# Shaping a nanobody against a ribonuclease P protein

An arginine sits on a loop of the ribonuclease P protein component from Floricoccus, beside strands and a helix bearing aromatic and aliphatic side chains. This surface is our nanobody's target.

Target sequence: MKKSYRIKSSQDFQRILGKKDTFANRKFVIYKDEASEKHYRVGISVGKKIGNAVTRNRVKRLVRHSLMEFSPNIENFDFLVIVRVGVEDLDFTEIKKNLKHALKHAEIYRDGDLS

Starting nanobody: QVQLVESGGGSVQAGGSLRLSCAASGYTSSIDTVAWFRQAPGKGDERVAVINTLIDFPNYADSVKGRFTISQDNAKNTVYLQMNSLKPEDTALYYCASARASMGGLRYDNWGQGTQVTVSS

Computed backbone of the complex, before any changes:
Amino acid sequence: MKKSYRIKSSQDFQRILGKKDTFANRKFVIYKDEASEKHYRVGISVGKKIGNAVTRNRVKRLVRHSLMEFSPNIENFDFLVIVRVGVEDLDFTEIKKNLKHALKHAEIYRDGDLS
Amino acid sequence: QVQLVESGGGSVQAGGSLRLSCAASGYTSSIDTVAWFRQAPGKGDERVAVINTLIDFPNYADSVKGRFTISQDNAKNTVYLQMNSLKPEDTALYYCASARASMGGLRYDNWGQGTQVTVSS
């Protein structure tokens, strides 16, 4: 994922976390704000409640891979993907399914003709 | 159901410190955000500090930045407000609230009853 597509700054987190536009399912919370660029930007955050560093890095890697796969279907927004406890028990297929579900409800993911 | 109970309030001289606690019980896995509010006599409610408990990310009102610190202890299901360099203007009923993310934003669905903080000159 290109560095320009990443949200890392505390100022961006503060801005996006302050927005009313949120969606959640059992594994993910999505915060959304209008795009700051002519393409989407995404921040991934895996909190310490999820587990040790190995567990958190695995979850972050699988979420990142899912977003790369979804990239052609992602609308232009600035958004944060925050994980809930229980995500660490999911395999890659389950992570993709649950993340896509959350992104669809947040109106960030749009199905394409080449599904 | 989530229940919130504040503690740690009291009286202190200007320049002093207090630490407030917000202990959560019940189905606390549904909590995404905890905020501290205060209500001074004759004034409306002010949200002074917020923590996104999922990612341990704090935010503060300008009136308390640099003096107050919000933090959490996941093992105890407790959120703290460390208040340093207290001023008489900080005198208020302090109460915590919790929210879960939903469609359309954060809704503070659970509220504590509050703990009084009094700062004398």

All structures and binding changes here come from computational modelling of the interface, not from measurement. Numbering runs sequentially along each chain, and residues belong to the nanobody unless marked as the target's. Each mutant is made from, and compared with, the baseline: the best design so far.

## 1. Position 54

If the baseline acquires L to D at position 54, which way does binding move?

Result: Sharply downward, the model predicts. In CDR2, L54 rests against target I82, while the mutant has no reliable pose. Aspartate probably brings charge where a nonpolar contact is needed.

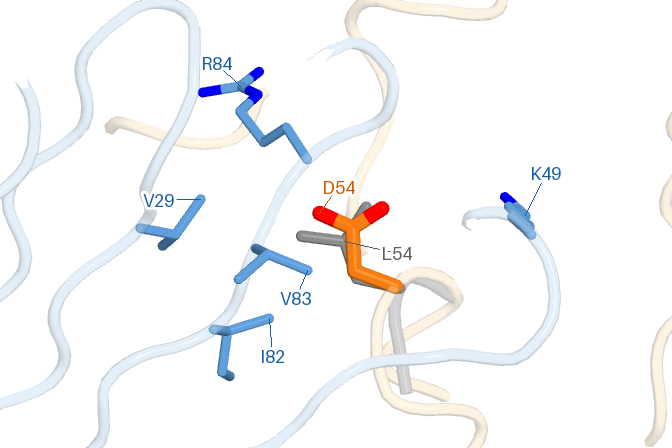
L to D at position 54, overlaid on the baseline pose near target I82 and R84, with the old side chain gray, the new orange and target residues blue. Here and below, any dashes link polar atoms that lie close in one sampled model; some don't hold up in repeat predictions, and the text doesn't count them.

## 2. Positions 33 and 54

Would T to L at position 33, with L to G at position 54, improve our hit?

Result: No, a large predicted setback. T33 in CDR1 only grazes target Y31, and glycine removes the side chain that meets target I82. The mutant cannot be placed confidently, and either swap could be responsible.

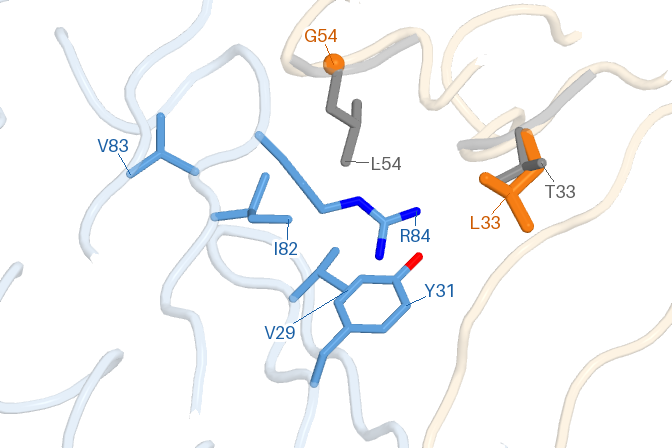
T to L at position 33 and L to G at position 54, overlaid on the baseline pose near target Y31 and I82.

## 3. Positions 53 and 101

Is binding impaired by T to Q at position 53 plus A to M at position 101?

Result: Yes, severely, in the prediction. T53 in CDR2 has a backbone hydrogen bond with target K49, and A101 in CDR3 brushes target T22, A24 and V29. Either longer side chain might crowd the interface, but no dependable pose shows this.

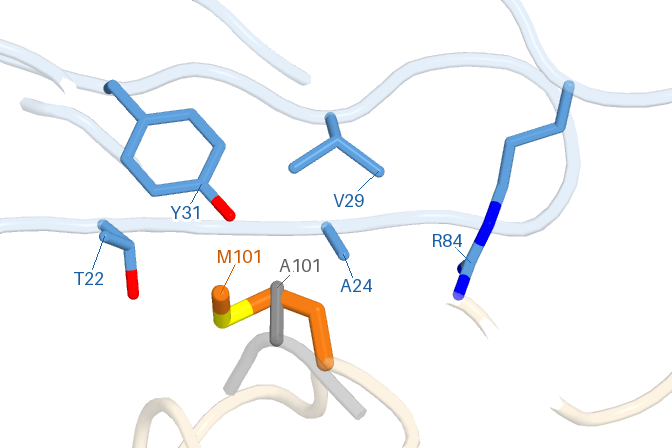
A to M at position 101, near target T22, A24 and V29.

## 4. Position 57

Where does binding go with F to Y at position 57?

Result: Downward, by prediction. F57 in CDR2 lies against the target's helical S10, F13, Q14 and L17. The added hydroxyl may suit this patch poorly, though the mutant's pose is uncertain.

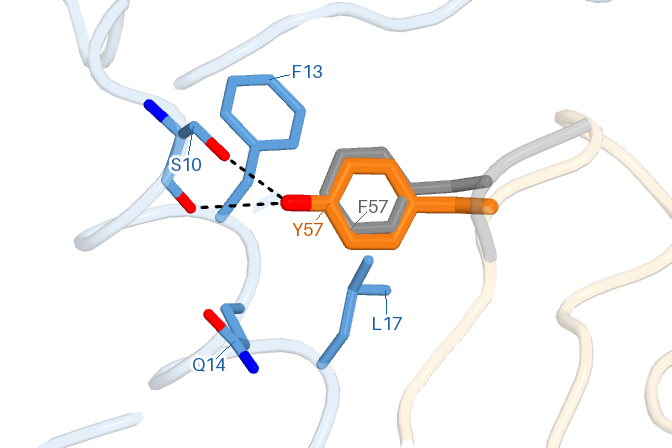
F to Y at position 57, near target F13, Q14 and L17.

## 5. Position 52

Would N to K at position 52 improve on the baseline?

Result: No, a major setback is expected. N52 in CDR2 hydrogen-bonds to target Y31, whereas the mutant finds no convincing pose. A long, charged lysine probably fits badly beside the target's nonpolar L17 and I82.

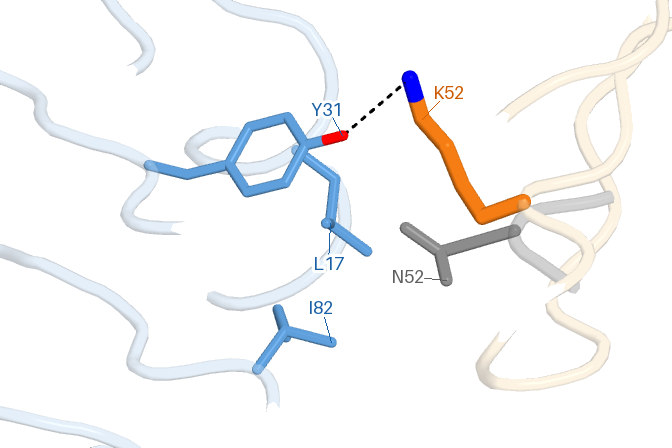
N to K at position 52, near target L17, Y31 and I82.

## 6. Position 32

Does D to N at position 32 impair binding?

Result: Yes, predicted binding falls steeply. D32 in CDR1 forms a salt bridge with target R84. Asparagine is similar in size but neutral, and yields no reliable pose, suggesting that the charge matters.

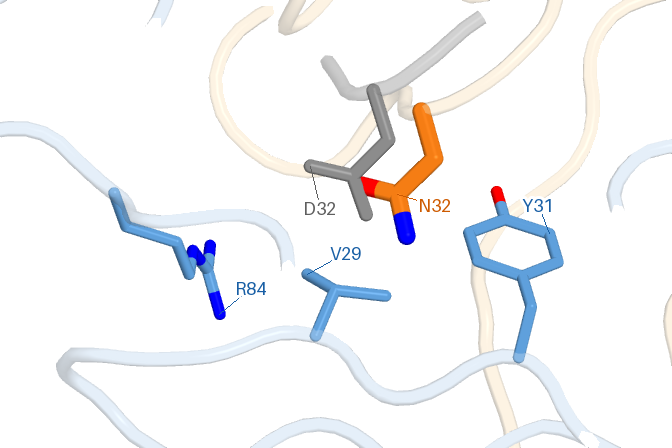
D to N at position 32, near target Y31 and R84.

## 7. Position 104

Which way does G to H at position 104 move binding?

Result: Upward, the model predicts, and this mutant becomes the baseline. Neither residue at this CDR3 position touches the target steadily. The nanobody's R100 now leans on target R84, but the contacts offer no direct explanation.

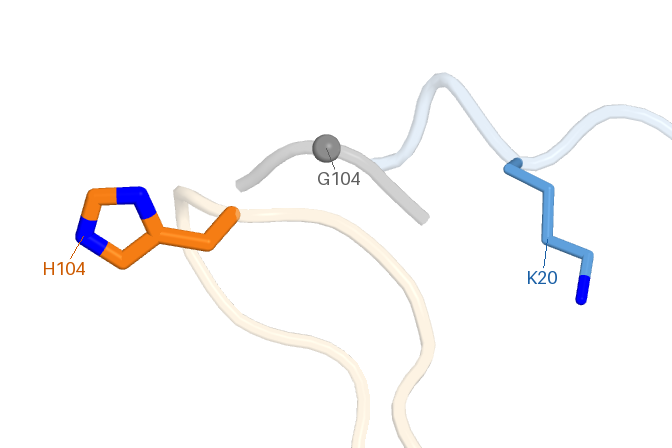
G to H at position 104, shown with target K20.

## 8. Position 54

Would taking L to K at position 54 improve our hit?

Result: No, a large computed setback. Leucine's contact with target I82 gives way to an uncertain pose. Both charges have now fared badly here, pointing to a need for nonpolar packing.

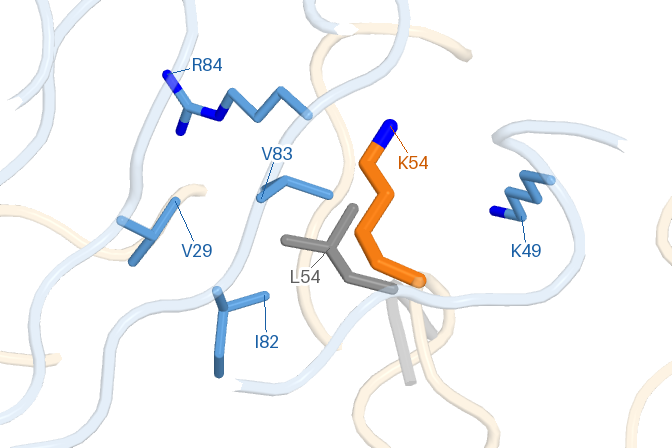
L to K at position 54, overlaid on the baseline pose near target K49, I82 and R84.

## 9. Positions 59 and 101

Is binding impaired by N to V at position 59 plus A to I at position 101?

Result: Not at all; predicted binding is enhanced, and both swaps join the baseline. In CDR2, V59 keeps asparagine's contact with target Q14 and adds target L17. I101 retains the backbone hydrogen bond to target R84 while settling against target T22, F23, A24, V29 and Y31.

Elsewhere, framework R47 gains a hydrogen bond to the target's G18 backbone and L106 meets target K20, while I55 leaves target F13 and N74 leaves target K49. Broader nonpolar packing probably helps, though neither swap is tested alone.

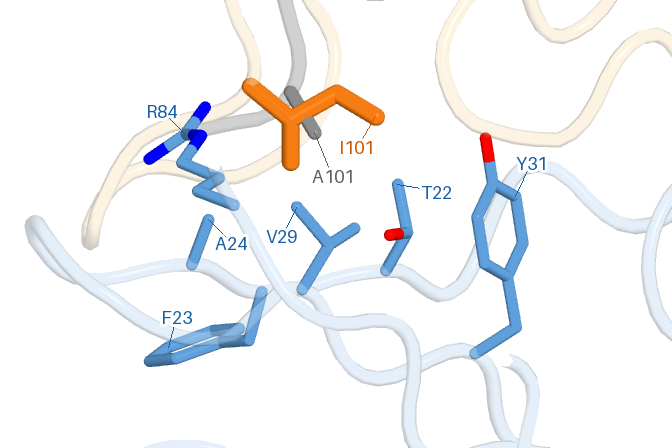
A to I at position 101, near target T22, F23, A24, V29 and Y31.

## 10. Position 55

If the baseline acquires I to L at position 55, where does binding go?

Result: Downward, in the model. Both residues at this CDR2 position touch target S45 and I82, but L54 loses target I82 and L106 loses target K20. Different branching may shift the surrounding fit.

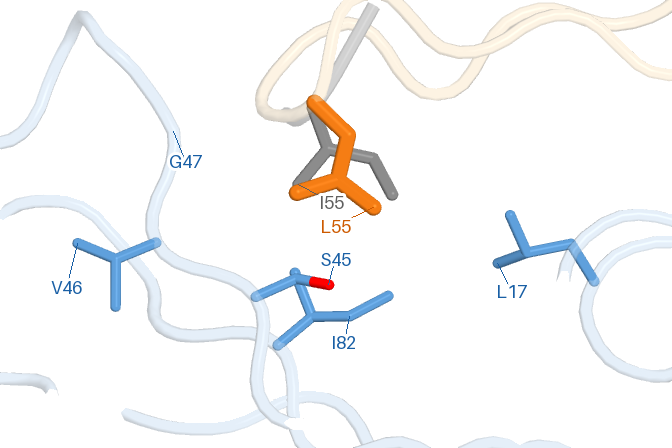
I to L at position 55, near target S45 and I82.

## 11. Positions 54 and 105

Would L to I at position 54, with G to N at position 105, be an improvement?

Result: No, a large setback is predicted. I54 still touches target I82. In CDR3, N105 forms a backbone hydrogen bond with target T22, which glycine only skims. H104 gains contact with target F23, and L106 gains backbone bonds with target K20 and T22.

However, I101 loses target T22 and F23, and S102 loses its backbone bond with target A24. CDR3 may be rearranging unfavorably, but the swaps' effects cannot be separated.

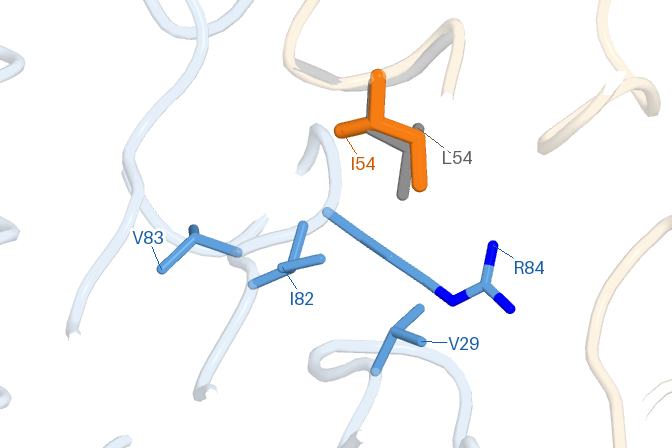
L to I at position 54, near target I82 and R84.

## 12. Position 101

Is binding impaired by I to P at position 101?

Result: Yes, heavily, by prediction. Of isoleucine's contacts, proline keeps only target V29, and the backbone bond to target R84 disappears. M103 also loses target H101. Proline's compact ring and missing amide hydrogen plausibly explain the losses.

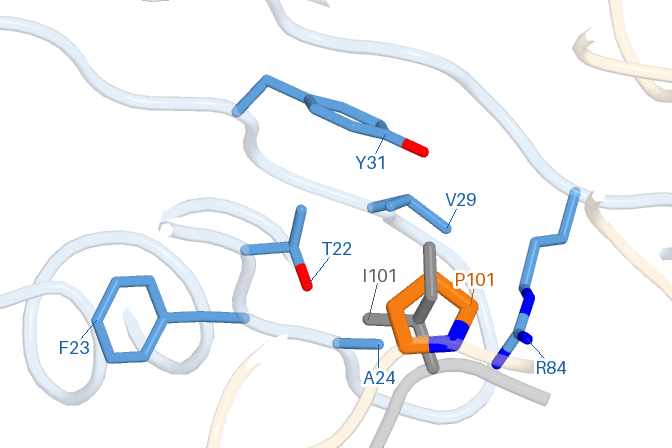
I to P at position 101, near target V29, Y31 and R84.

## 13. Position 106

In which direction does L to D at position 106 move binding?

Result: Far downward, the model predicts. This CDR3 residue keeps touching target K20 and adds a salt bridge to it. Yet R47 loses target G18, I101 loses target F23, and S102 loses target A24. The charge pair apparently cannot repay that disruption.

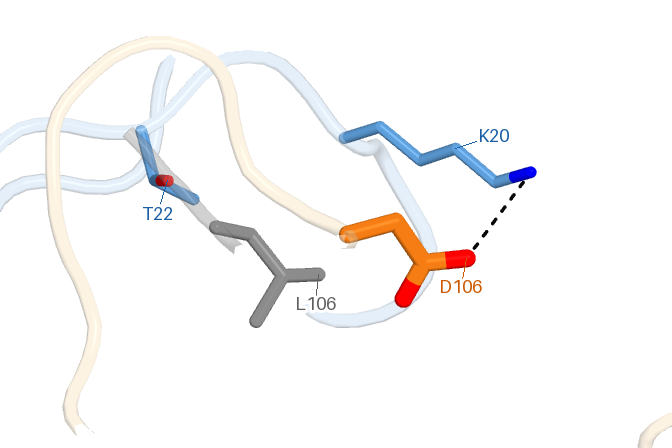
L to D at position 106, near target K20 and T22.

## 14. Position 102

Would S to T at position 102 improve our hit?

Result: No, it is a lateral change in predicted binding, and the baseline keeps serine. Both residues bond backbone to backbone with target A24, which probably explains why this CDR3 position tolerates an extra methyl.

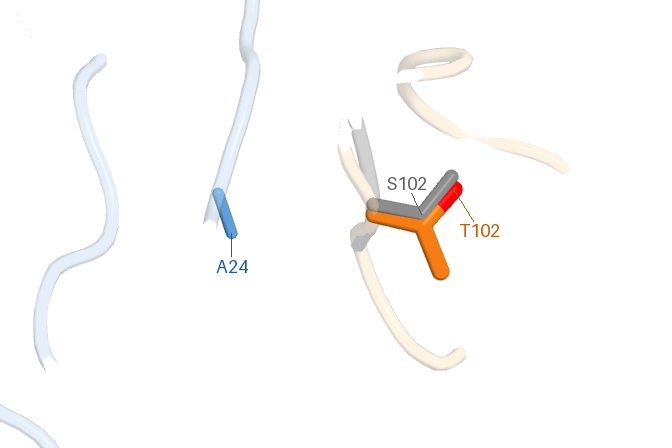
S to T at position 102, near target A24.

## 15. Position 57

Does F to T at position 57 impair binding?

Result: Yes, modelled binding weakens. Phenylalanine covers target F13, Q14 and L17, whereas threonine reaches only the last. V59 gains target G18, but that seemingly cannot replace the ring's broad surface.

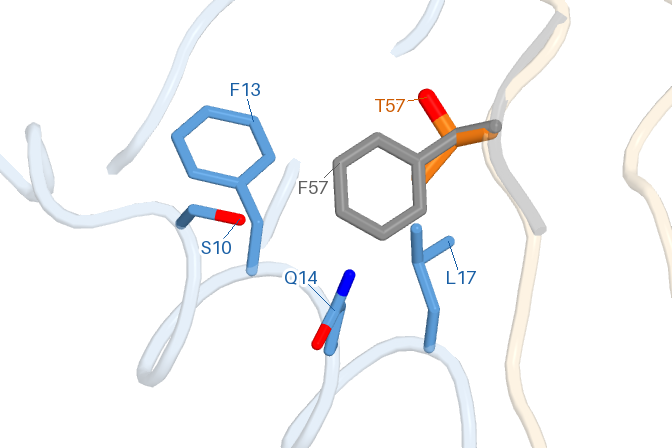
F to T at position 57, near target F13, Q14 and L17.

## 16. Position 101

Where does binding move with I to L at position 101?

Result: Steeply downward, by prediction. Leucine keeps target T22, V29 and Y31 and the backbone bond to target R84, but misses target F23 and A24. Although L106 gains a backbone bond with target T22, isoleucine's particular shape appears to matter more.

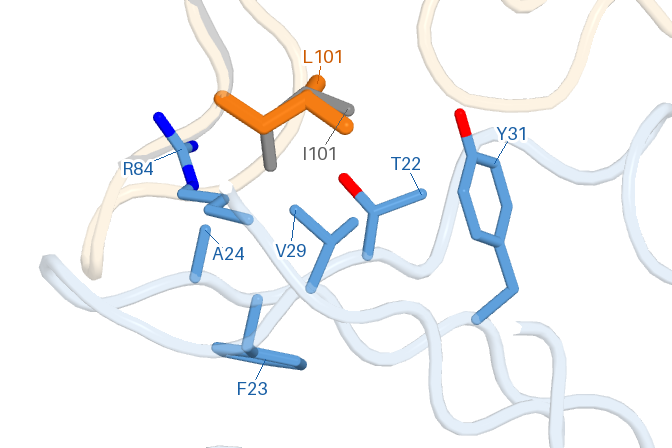
I to L at position 101, near target F23, A24 and V29.

## 17. Position 52

Would N to V at position 52 improve on the baseline?

Result: Yes, a predicted improvement, and it is carried forward. In this baseline, N52 only brushes target L17, Y31 and I82. Valine sits against target L17, while L54 gains target R84 and P58 gains a backbone hydrogen bond with target Q14. A small nonpolar group likely suits these greasy neighbors.

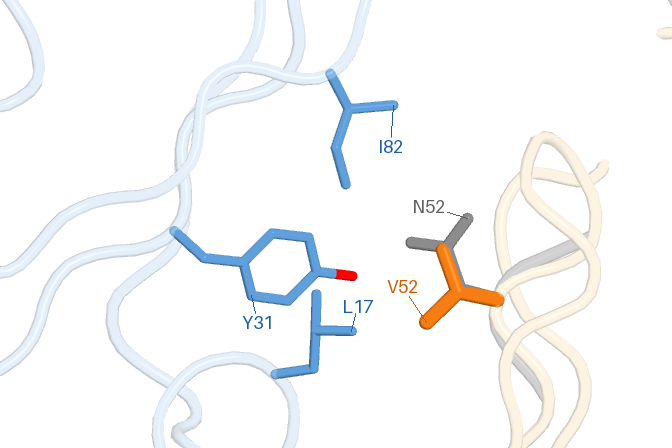
N to V at position 52, near target L17, Y31 and I82.

## 18. Position 103

Is binding impaired by M to D at position 103?

Result: Yes, computed binding drops. In CDR3, methionine lies along target A24, N25, H101 and H105. Aspartate keeps the backbone bond with target A24 but trades that packing for target F23, and P58 loses its bond with target Q14. Aspartate is probably too short and polar here.

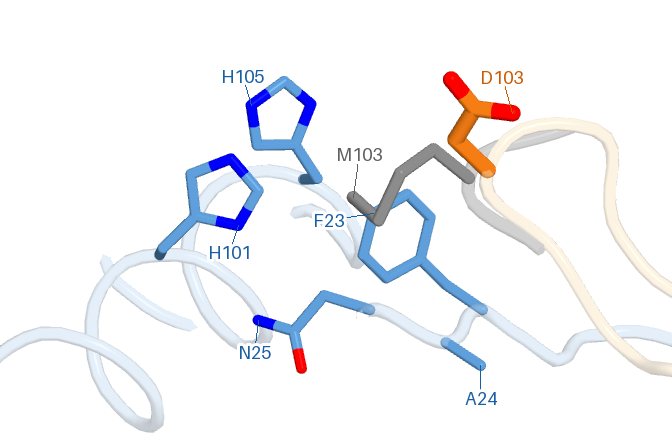
M to D at position 103, near target F23, A24, H101 and H105.

## What the target wants

The best design carries N to V at positions 52 and 59, A to I at position 101 and G to H at position 104. It is predicted to bind far better than the start, with a confidently modelled interface.

Final nanobody: QVQLVESGGGSVQAGGSLRLSCAASGYTSSIDTVAWFRQAPGKGDERVAVIVTLIDFPVYADSVKGRFTISQDNAKNTVYLQMNSLKPEDTALYYCASARISMHGLRYDNWGQGTQVTVSS

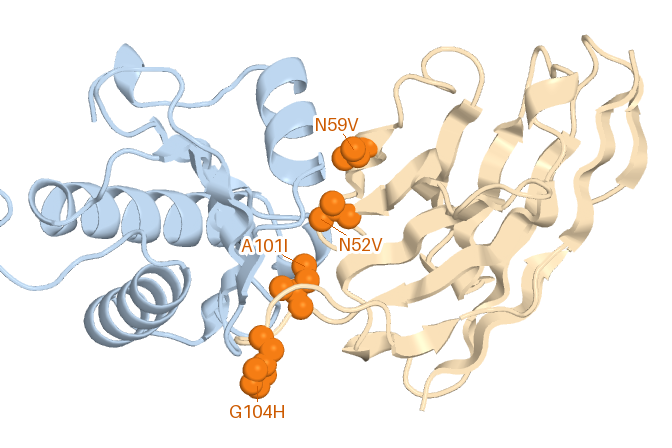
The final complex, with the target pale blue, the nanobody pale orange and side chains that differ from the start as orange spheres.

The predictions favor a nonpolar CDR2 face: valines at 52 and 59 and phenylalanine at 57 around target L17, isoleucine at 55 against target S45 and I82, and leucine at 54, which ends up against target K49 and R84. They also favor a negative charge at 32 to pair with target R84.

In CDR3, they favor isoleucine at 101 across the target's strands, methionine at 103 reaching target H101 and H105, leucine at 106 beside target K20, and backbone bonds from 102 and 103 to target A24. Histidine is preferred to glycine at 104, for unclear reasons.

The predictions argue against lysine at 52, either charge at 54, aspartate at 103 or 106, threonine at 57 and proline at 101. Even close relatives, such as leucine at 55 or 101 and tyrosine at 57, are disfavored, so shape appears to matter alongside chemistry.